# Swapping side chains on a minibinder for a Sphingomonas DUF6894 protein

The surface covered here, on a DUF6894 domain-containing protein from Sphingomonas, consisted of one face of a helix, the edge of a strand and a long loop rich in acidic residues. A helical, 94-residue minibinder lay across it, mainly using its third helix.

Target sequence: MIQIVDRQEQLLYEPAMPIFHIHIINQHSDCPDPEGHDLIDLEVARRVAIAGVREFLAHEIVKKGMLDLRGRVNIEDDEGVILASFPFDDAINVVGRAAV

Starting binder: MSEEDDEEVKEVLLEPLEEFAEELSGDKKSAIRSLRRKLKNEDLAVAQTIFRVRFQFLFEEAEDDEDDKEAIEKAYNRMLSVVRTAKRRLRRRR

Modelled complex:
């Protein structure tokens, strides 16, 4: 009847939320996420990552007048397995210019 | 100012970045209580991620200034501590 007590207790008392590590990576700096986040799923993790990328890009625009899209986000689980990876381009919508 | 004003501030002025920055500059116990009441788990993650990016930039801008680096690391660790405590209290909510 009882197979694994810890797993059954965890399922009965409250759902375990997966942990996502959202690493922001560009050409000259890394913003690693060693703490991670307890989030319900990858879709939520992607929204959190987009907010982080937008903050990163906004800072470079304010400080340097530069929009540098040569970066990406890696969303990993606790074992370091990449669950999603997307370029900075996915976090913003550039209006009024095409690719140079 | 009344309890109605507190509820309106909670509804209208809950900007994760702005609210979080103000709470970090004050008493830690008050900051934890405010975050727990005003933010849900996704909002805490957004705030933490935004501040993580800002702290990384501050750390890089400090270059060789060890006093500034120490102050930045202390502020970052305080932010993590506040967020961890707020997350624990959210998980225990019934």
């Amino acid at each position: 009847m009882i197979q694994i007590v810890d797993r059954q207790e965890q399922l009965l008392y409250e759902p375990a939320m997966p942990i996502f590590h959202i690493h922001i990576i560009n050409q000259h700096s890394d913003c690693p996420d060693p703490e991670g986040h307890d989030l319900i799923d990858l879709e939520v993790a992607r929204r959190v990552a987009i907010a982080g990328v937008r903050e990163f890009l906004a800072h470079e625009i304010v400080k340097k007048g530069m929009l540098d899209l040569r970066g990406r986000v890696n969303i990993e689980d606790d074992e370091g397995v990449i669950l999603a990876s997307f370029p900075f381009d996915d976090a913003i919508n550039v209006v009024g210019r095409a690719a140079v | 100012m009344s309890e109605e004003d507190d509820e309106e501030v909670k509804e209208v002025l809950l900007e994760p970045l702005e609210e979080f920055a103000e709470e970090l500059s004050g008493d830690k116990k008050s900051a934890i209580r405010s975050l727990r009441r005003k933010l849900k788990n996704e909002d805490l993650a957004v705030a933490q991620t935004i501040f993580r990016v800002r702290f990384q930039f501050l750390f890089e801008e400090a270059e060789d200034d060890e006093d500034d680096k120490e102050a930045i690391e202390k502020a970052y660790n305080r932010m993590l501590s506040v967020v961890r405590t707020a997350k624990r209290r959210l998980r225990r909510r019934r």

All structures and binding effects below were model predictions, not experimental findings. Each mutant was built on and compared with the current lead, the best design up to that point. Swaps always refer to the binder.

## Gln56Asp

Following Gln56Asp, the target was predicted to be bound about as well as before. Both side chains rested against target Cys31, so the shorter, charged one apparently cost little. The starting design remained the lead.

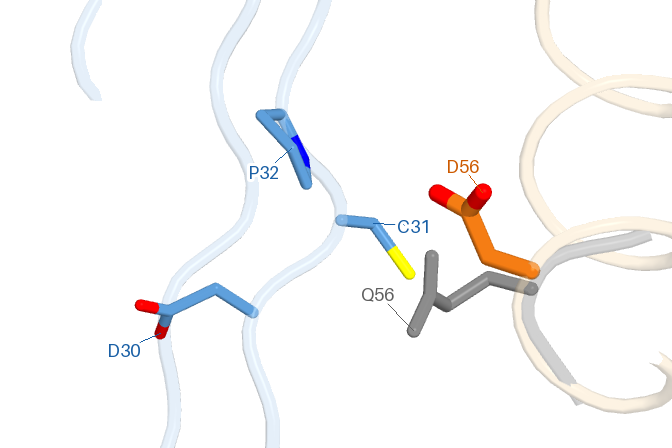
Gln56Asp near target Asp30, Cys31 and Pro32, with the old side chain gray, the new one orange and the target blue. Only one of the repeated predictions is pictured each time, with dashes for its possible hydrogen bonds; the discussion ignores those that don't recur across predictions.

## Arg54Tyr

With Arg54Tyr in the binder, the modelled complex was far more stable, and this became the current lead. Arginine had formed a salt bridge with target Glu55, whereas tyrosine made no lasting contact. The binder shifted, its Lys38 took over that bridge, and its Glu42 left target Arg47. The benefit probably came from this repositioning.

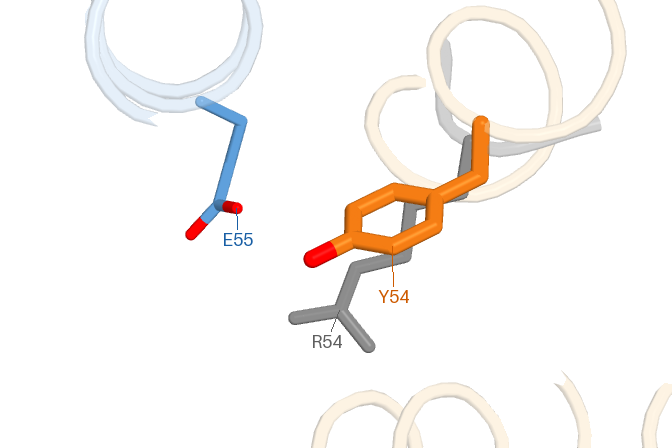
Arg54Tyr beside target Glu55.

## Leu80Tyr

With Leu80Tyr, predicted binding held steady. Leucine on the fourth helix had grazed target Pro34. Tyrosine reached target Glu35, but binder Lys87 lost a backbone hydrogen bond to target Gly36, perhaps an even trade. The swap was not kept.

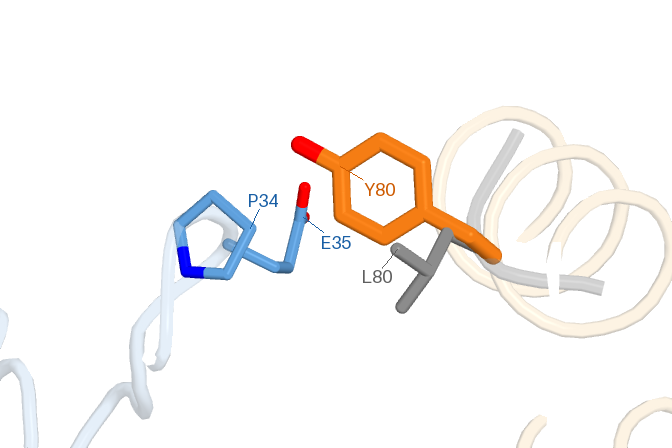
Leu80Tyr near target Pro34 and Glu35.

## Phe57Tyr, Glu61Phe and Arg91Phe

Predicted affinity with Phe57Tyr, Glu61Phe and Arg91Phe was badly compromised. Phe57 had lain against target Phe56, His59 and Glu60, while tyrosine kept only His59. The new phenylalanines found no stable partners, sacrificing Glu61's hydrogen bond to target His59 and Arg91's salt bridge to target Asp38. Any of these losses could have mattered.

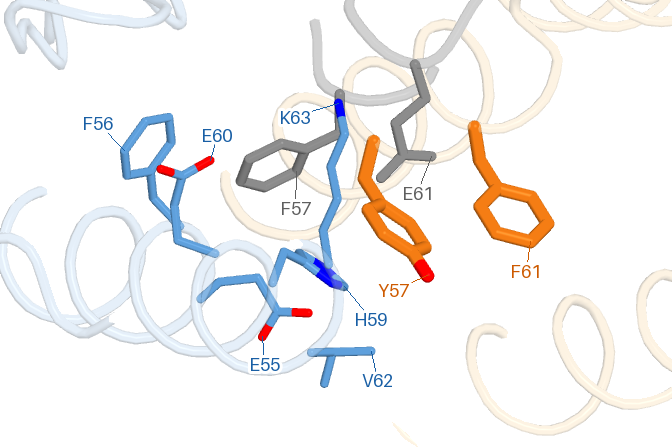
Phe57Tyr and Glu61Phe near target Phe56, His59, Glu60 and Lys63.

## Ala71Ile

The Ala71Ile substitution was computed to be roughly neutral for affinity. Neither side chain, on the fourth helix, engaged the target, and the lead stayed as it was.

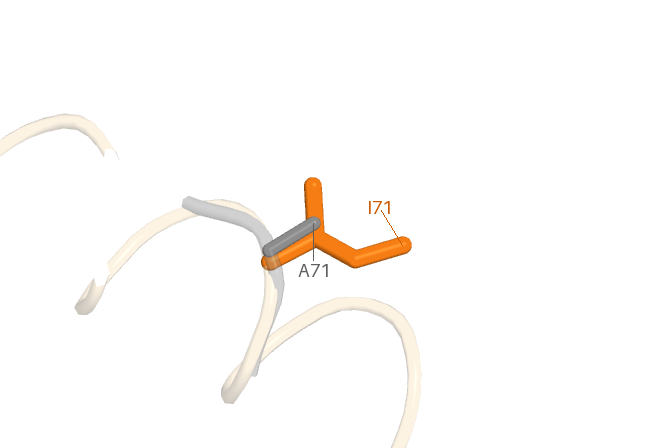
Ala71Ile, with no target residue close enough to draw.

## Met1Ala, Phe57Tyr and Glu61Phe

Met1Ala, Phe57Tyr and Glu61Phe together were likely a setback for predicted binding. The binder's first residue had only brushed the target. Tyr57 again lost target Phe56, and Phe61 exchanged the bond to target His59 for packing against Lys63. With Arg91 intact, the drop was smaller than in the earlier triple, hinting that its salt bridge helped.

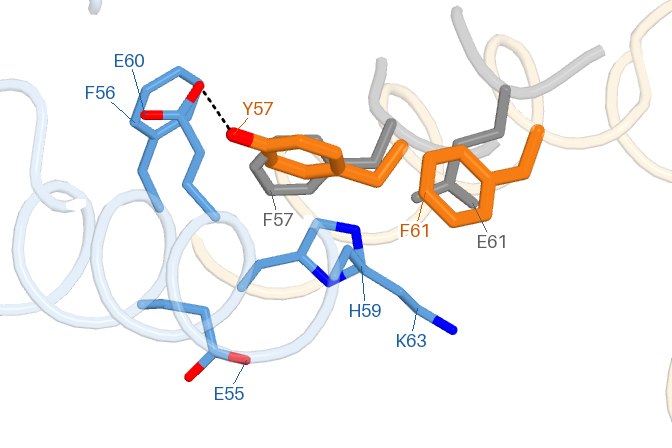
Phe57Tyr and Glu61Phe near target Phe56, His59 and Lys63.

## Tyr54Gln

Following Tyr54Gln, the target was expected to be bound far more weakly than by the current lead. Glutamine gained a hydrogen bond to target Glu55, but the binder moved, losing Lys38's bridge to that residue and restoring its original Glu42 bridge to target Arg47. Tyrosine thus beat both flexible polar residues, plausibly because its ring favored a better placement.

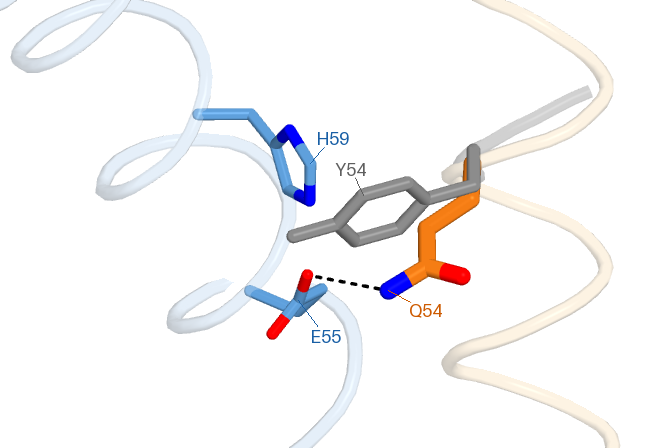
Tyr54Gln near target Glu55 and His59.

## Glu60Asp, Tyr76His and Lys87Leu

Once the binder acquired Glu60Asp, Tyr76His and Lys87Leu, the modelled complex was less stable. The shorter Asp60 lost a hydrogen bond to target Ser29, His76 lost a faint touch on target Pro32, and leucine could not replace Lys87's bond to the target's Gly36 backbone. The binder shifted, perhaps because its hold on the loop had loosened.

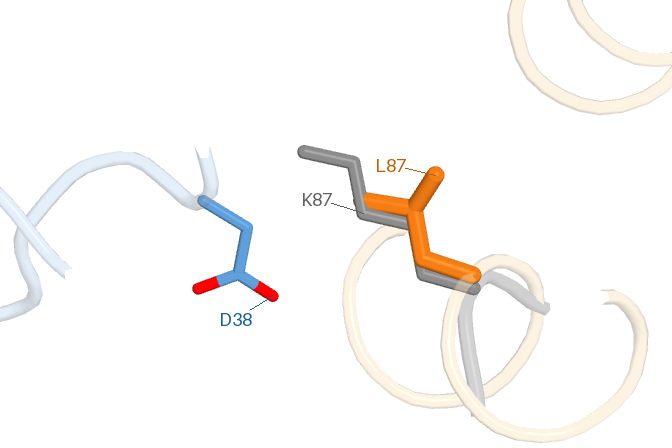
Lys87Leu near target Asp38, with the old binder laid onto the new pose.

## Val53Ser, Glu61Gln and Arg84Lys

With Val53Ser, Glu61Gln and Arg84Lys, predicted binding weakened sharply. No reliable arrangement emerged, so new contacts could not be read. Previously, Val53 had met target Phe56, Glu61 had bonded to target His59, and Arg84 had paired with target Glu35. A polar serine facing an aromatic ring was a reasonable suspect, but was never tested alone.

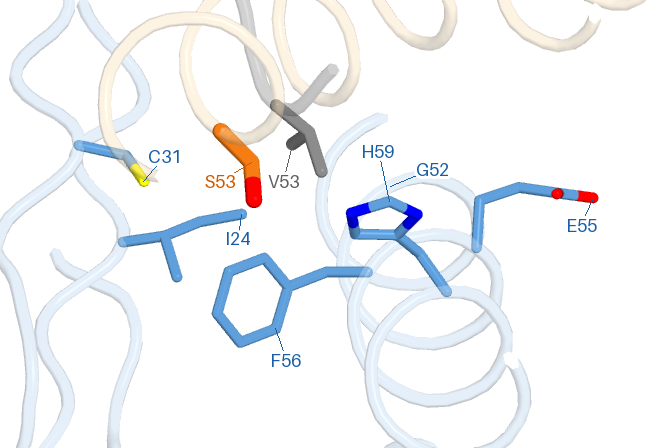
Val53Ser near target Ile24, Cys31, Gly52 and Phe56.

## Gln48Met, Gln56Met and Glu63Lys

Expected affinity with Gln48Met, Gln56Met and Glu63Lys was severely compromised. Met48 stayed against target His37, Met56 turned glancing contacts into packing on target Cys31 and Phe56, and binder position 63 remained unengaged. However, the binder moved, breaking the links from its Glu61 to target His59 and its Arg91 to target Asp38.

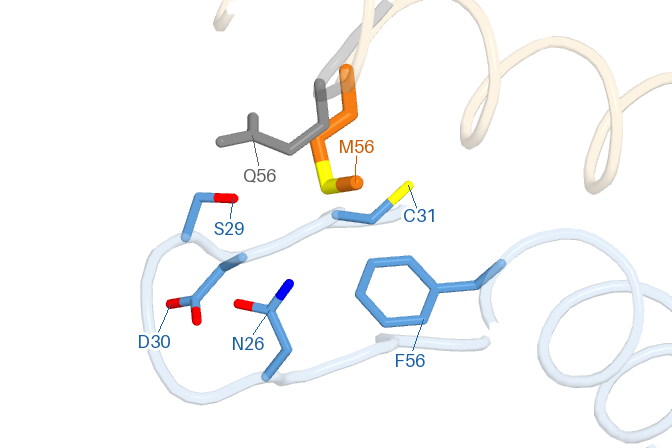
Gln56Met near target Ser29, Asp30, Cys31 and Phe56.

## Gln48Thr, Arg52Lys and Glu61Ile

The Gln48Thr, Arg52Lys and Glu61Ile substitutions greatly reduced computed affinity. Thr48 still touched target His37, while Ile61 traded target His59 for Lys63. Arg52 had bonded to the target backbone at Ile22, Cys31 and Pro32 and formed a salt bridge with Asp33. Lysine kept only the bridge, suggesting that charge could not replace arginine's broad hydrogen-bonding head.

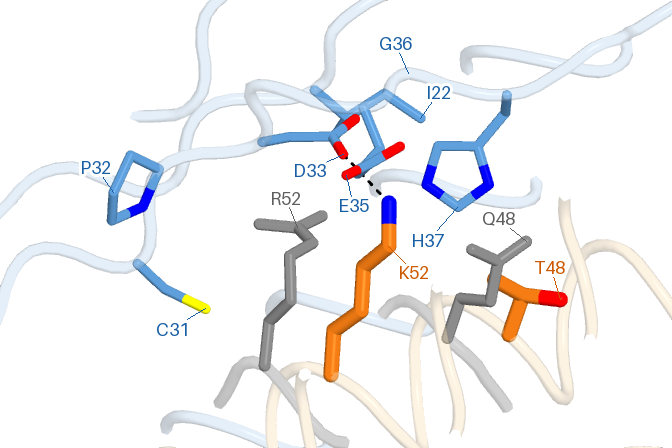
Arg52Lys and Gln48Thr near target Ile22, Cys31, Pro32, Asp33 and His37.

## Ile50Phe, Glu61Asp and Asp68Ala

Ile50Phe, Glu61Asp and Asp68Ala were likely an improvement in predicted binding, and all three entered the lead. Isoleucine had touched target Glu55, and the larger ring also covered Ala51. Binder Tyr54 now packed against and hydrogen-bonded to target Glu55, while binder Arg52 exchanged its bond to target Cys31 for one to His37. Neither Asp61 nor Ala68 held the target, so the old bond to target His59 was apparently dispensable.

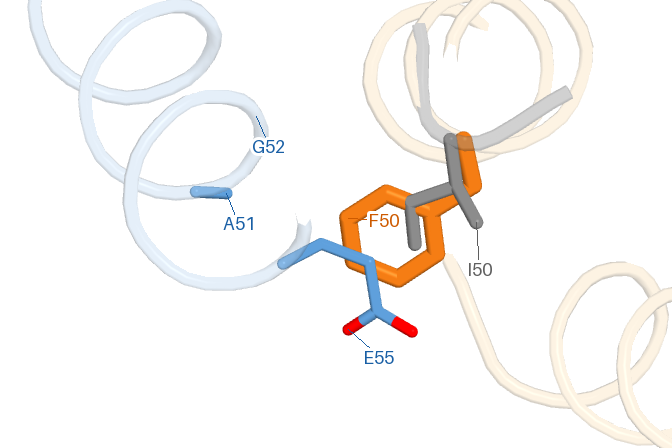
Ile50Phe near target Ala51, Gly52 and Glu55.

## Arg52Asp, Phe57Lys and Arg94Glu

Following Arg52Asp, Phe57Lys and Arg94Glu, the target was predicted to be bound less well than by the current lead. Asp52 lost arginine's network and merely touched target Cys31, an acid presumably being ill suited to this acidic loop. In a shifted complex, Lys57 kept target Phe56 and paired with target Asp68, but approached the like-charged Arg70. Glu94, at the binder's tail, had no partner.

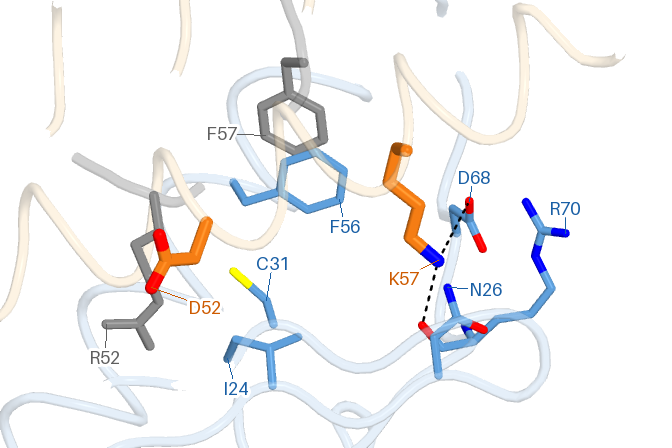
Phe57Lys and Arg52Asp near target Cys31, Phe56, Asp68 and Arg70, with the old binder laid onto the new pose.

## Lys29Arg, Phe50Leu and Arg94His

When the binder took on Lys29Arg, Phe50Leu and Arg94His, the computed complex was less stable. Binder positions 29 and 94 had little or no contact either way. Leu50 kept target Glu55 but lost Ala51, and binder Arg52 returned from target His37 to Cys31. Both changes pointed toward a role for the ring.

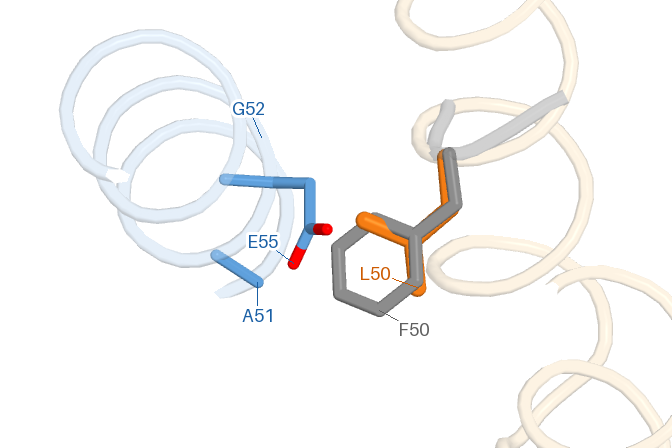
Phe50Leu near target Ala51, Gly52 and Glu55.

## Phe50Gln, Phe57Tyr and Arg92Ile

With Phe50Gln, Phe57Tyr and Arg92Ile, modelled binding weakened. Gln50 also missed target Ala51, Tyr57 left target Phe56 and His59 for Lys63, and binder Tyr54 released target Glu55. Position 92 stayed out of contact. Tyr57 had again missed target Phe56, perhaps because its hydroxyl fitted poorly there.

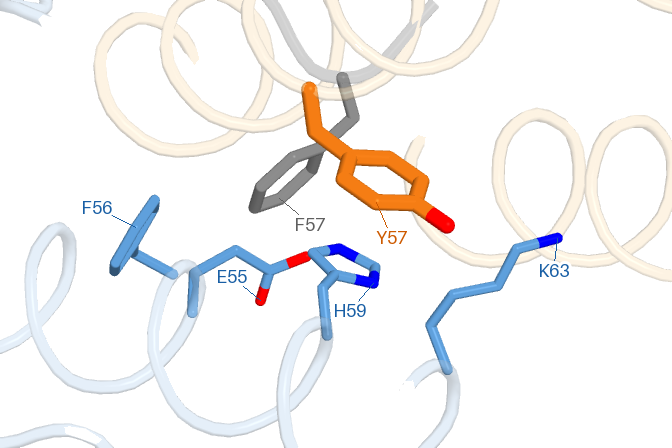
Phe57Tyr near target Phe56, His59 and Lys63.

## Ala31Leu, Gln56Met and Asp67Glu

Predicted affinity with Ala31Leu, Gln56Met and Asp67Glu was improved, giving a new lead. Met56 replaced glutamine's fleeting contacts with nonpolar packing on target Cys31 and Phe56, and binder Phe50 also reached target Gly52. Leu31 only skimmed target His59, and Glu67 had no partner. Methionine was a plausible contributor, though the same packing had appeared earlier in a much poorer mutant.

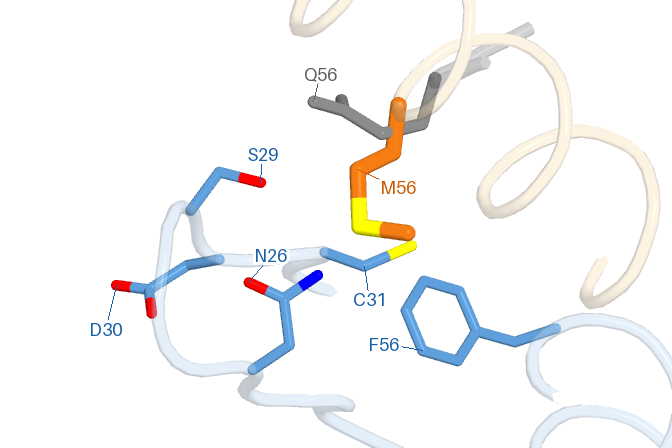
Gln56Met near target Ser29, Asp30, Cys31 and Phe56.

## Phe50Arg, Phe57Ser and Arg91Phe

The Phe50Arg, Phe57Ser and Arg91Phe substitutions steeply reduced expected affinity. Arg50 paired with target Glu55 but abandoned Ala51 and Gly52. Ser57 bonded to target His59 but lost Phe56, and Phe91 touched target Asp38 without a salt bridge. The binder shifted, losing the bridges from its Lys38 and Asp27 to target Glu55 and Lys63. New polar contacts apparently could not make up for these losses.

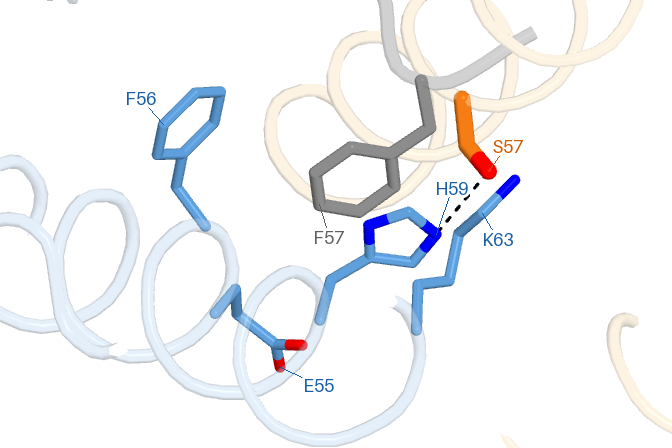
Phe57Ser near target Phe56, His59 and Lys63.

## What this target wants from a binder

The best design carried Ala31Leu, Ile50Phe, Arg54Tyr, Gln56Met, Glu61Asp, Asp67Glu and Asp68Ala. It was predicted to bind far better than the start, with a confidently modelled interface.

Final binder: MSEEDDEEVKEVLLEPLEEFAEELSGDKKSLIRSLRRKLKNEDLAVAQTFFRVYFMFLFEDAEDDEEAKEAIEKAYNRMLSVVRTAKRRLRRRR

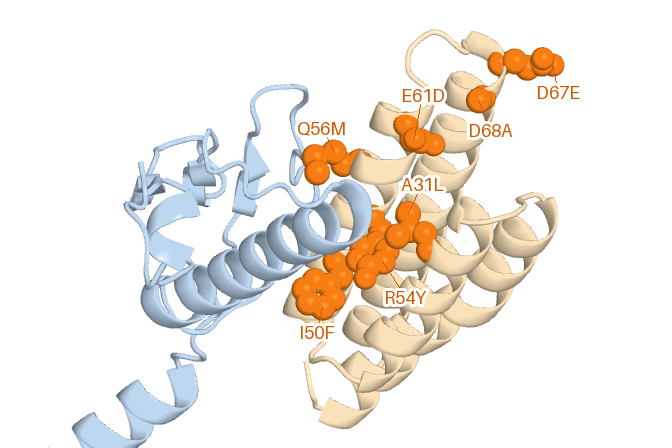
The final complex, with the target pale blue, the binder pale orange and changed side chains as orange spheres.

The predictions favored a largely nonpolar third helix: Phe50 over target Ala51 and Gly52, with Val53, Met56 and Phe57 around target Phe56. Tyr54, beside target Glu55, had the clearest support because it was tested alone. Most other preferences were inferred from grouped swaps.

Around that core, they favored positive partners for the target's acids: Arg52 for Asp33 and the nearby backbone, Arg84 for Glu35, Arg91 for Asp38 and Lys38 for Glu55. Binder positions 71 and 80 tolerated the larger residues tried.

The predictions argued against replacing Arg52, shrinking Phe50, adding a hydroxyl to Phe57, or giving up the rings at 50, 54 and 57 for polar side chains, even when that bought a new hydrogen bond or salt bridge.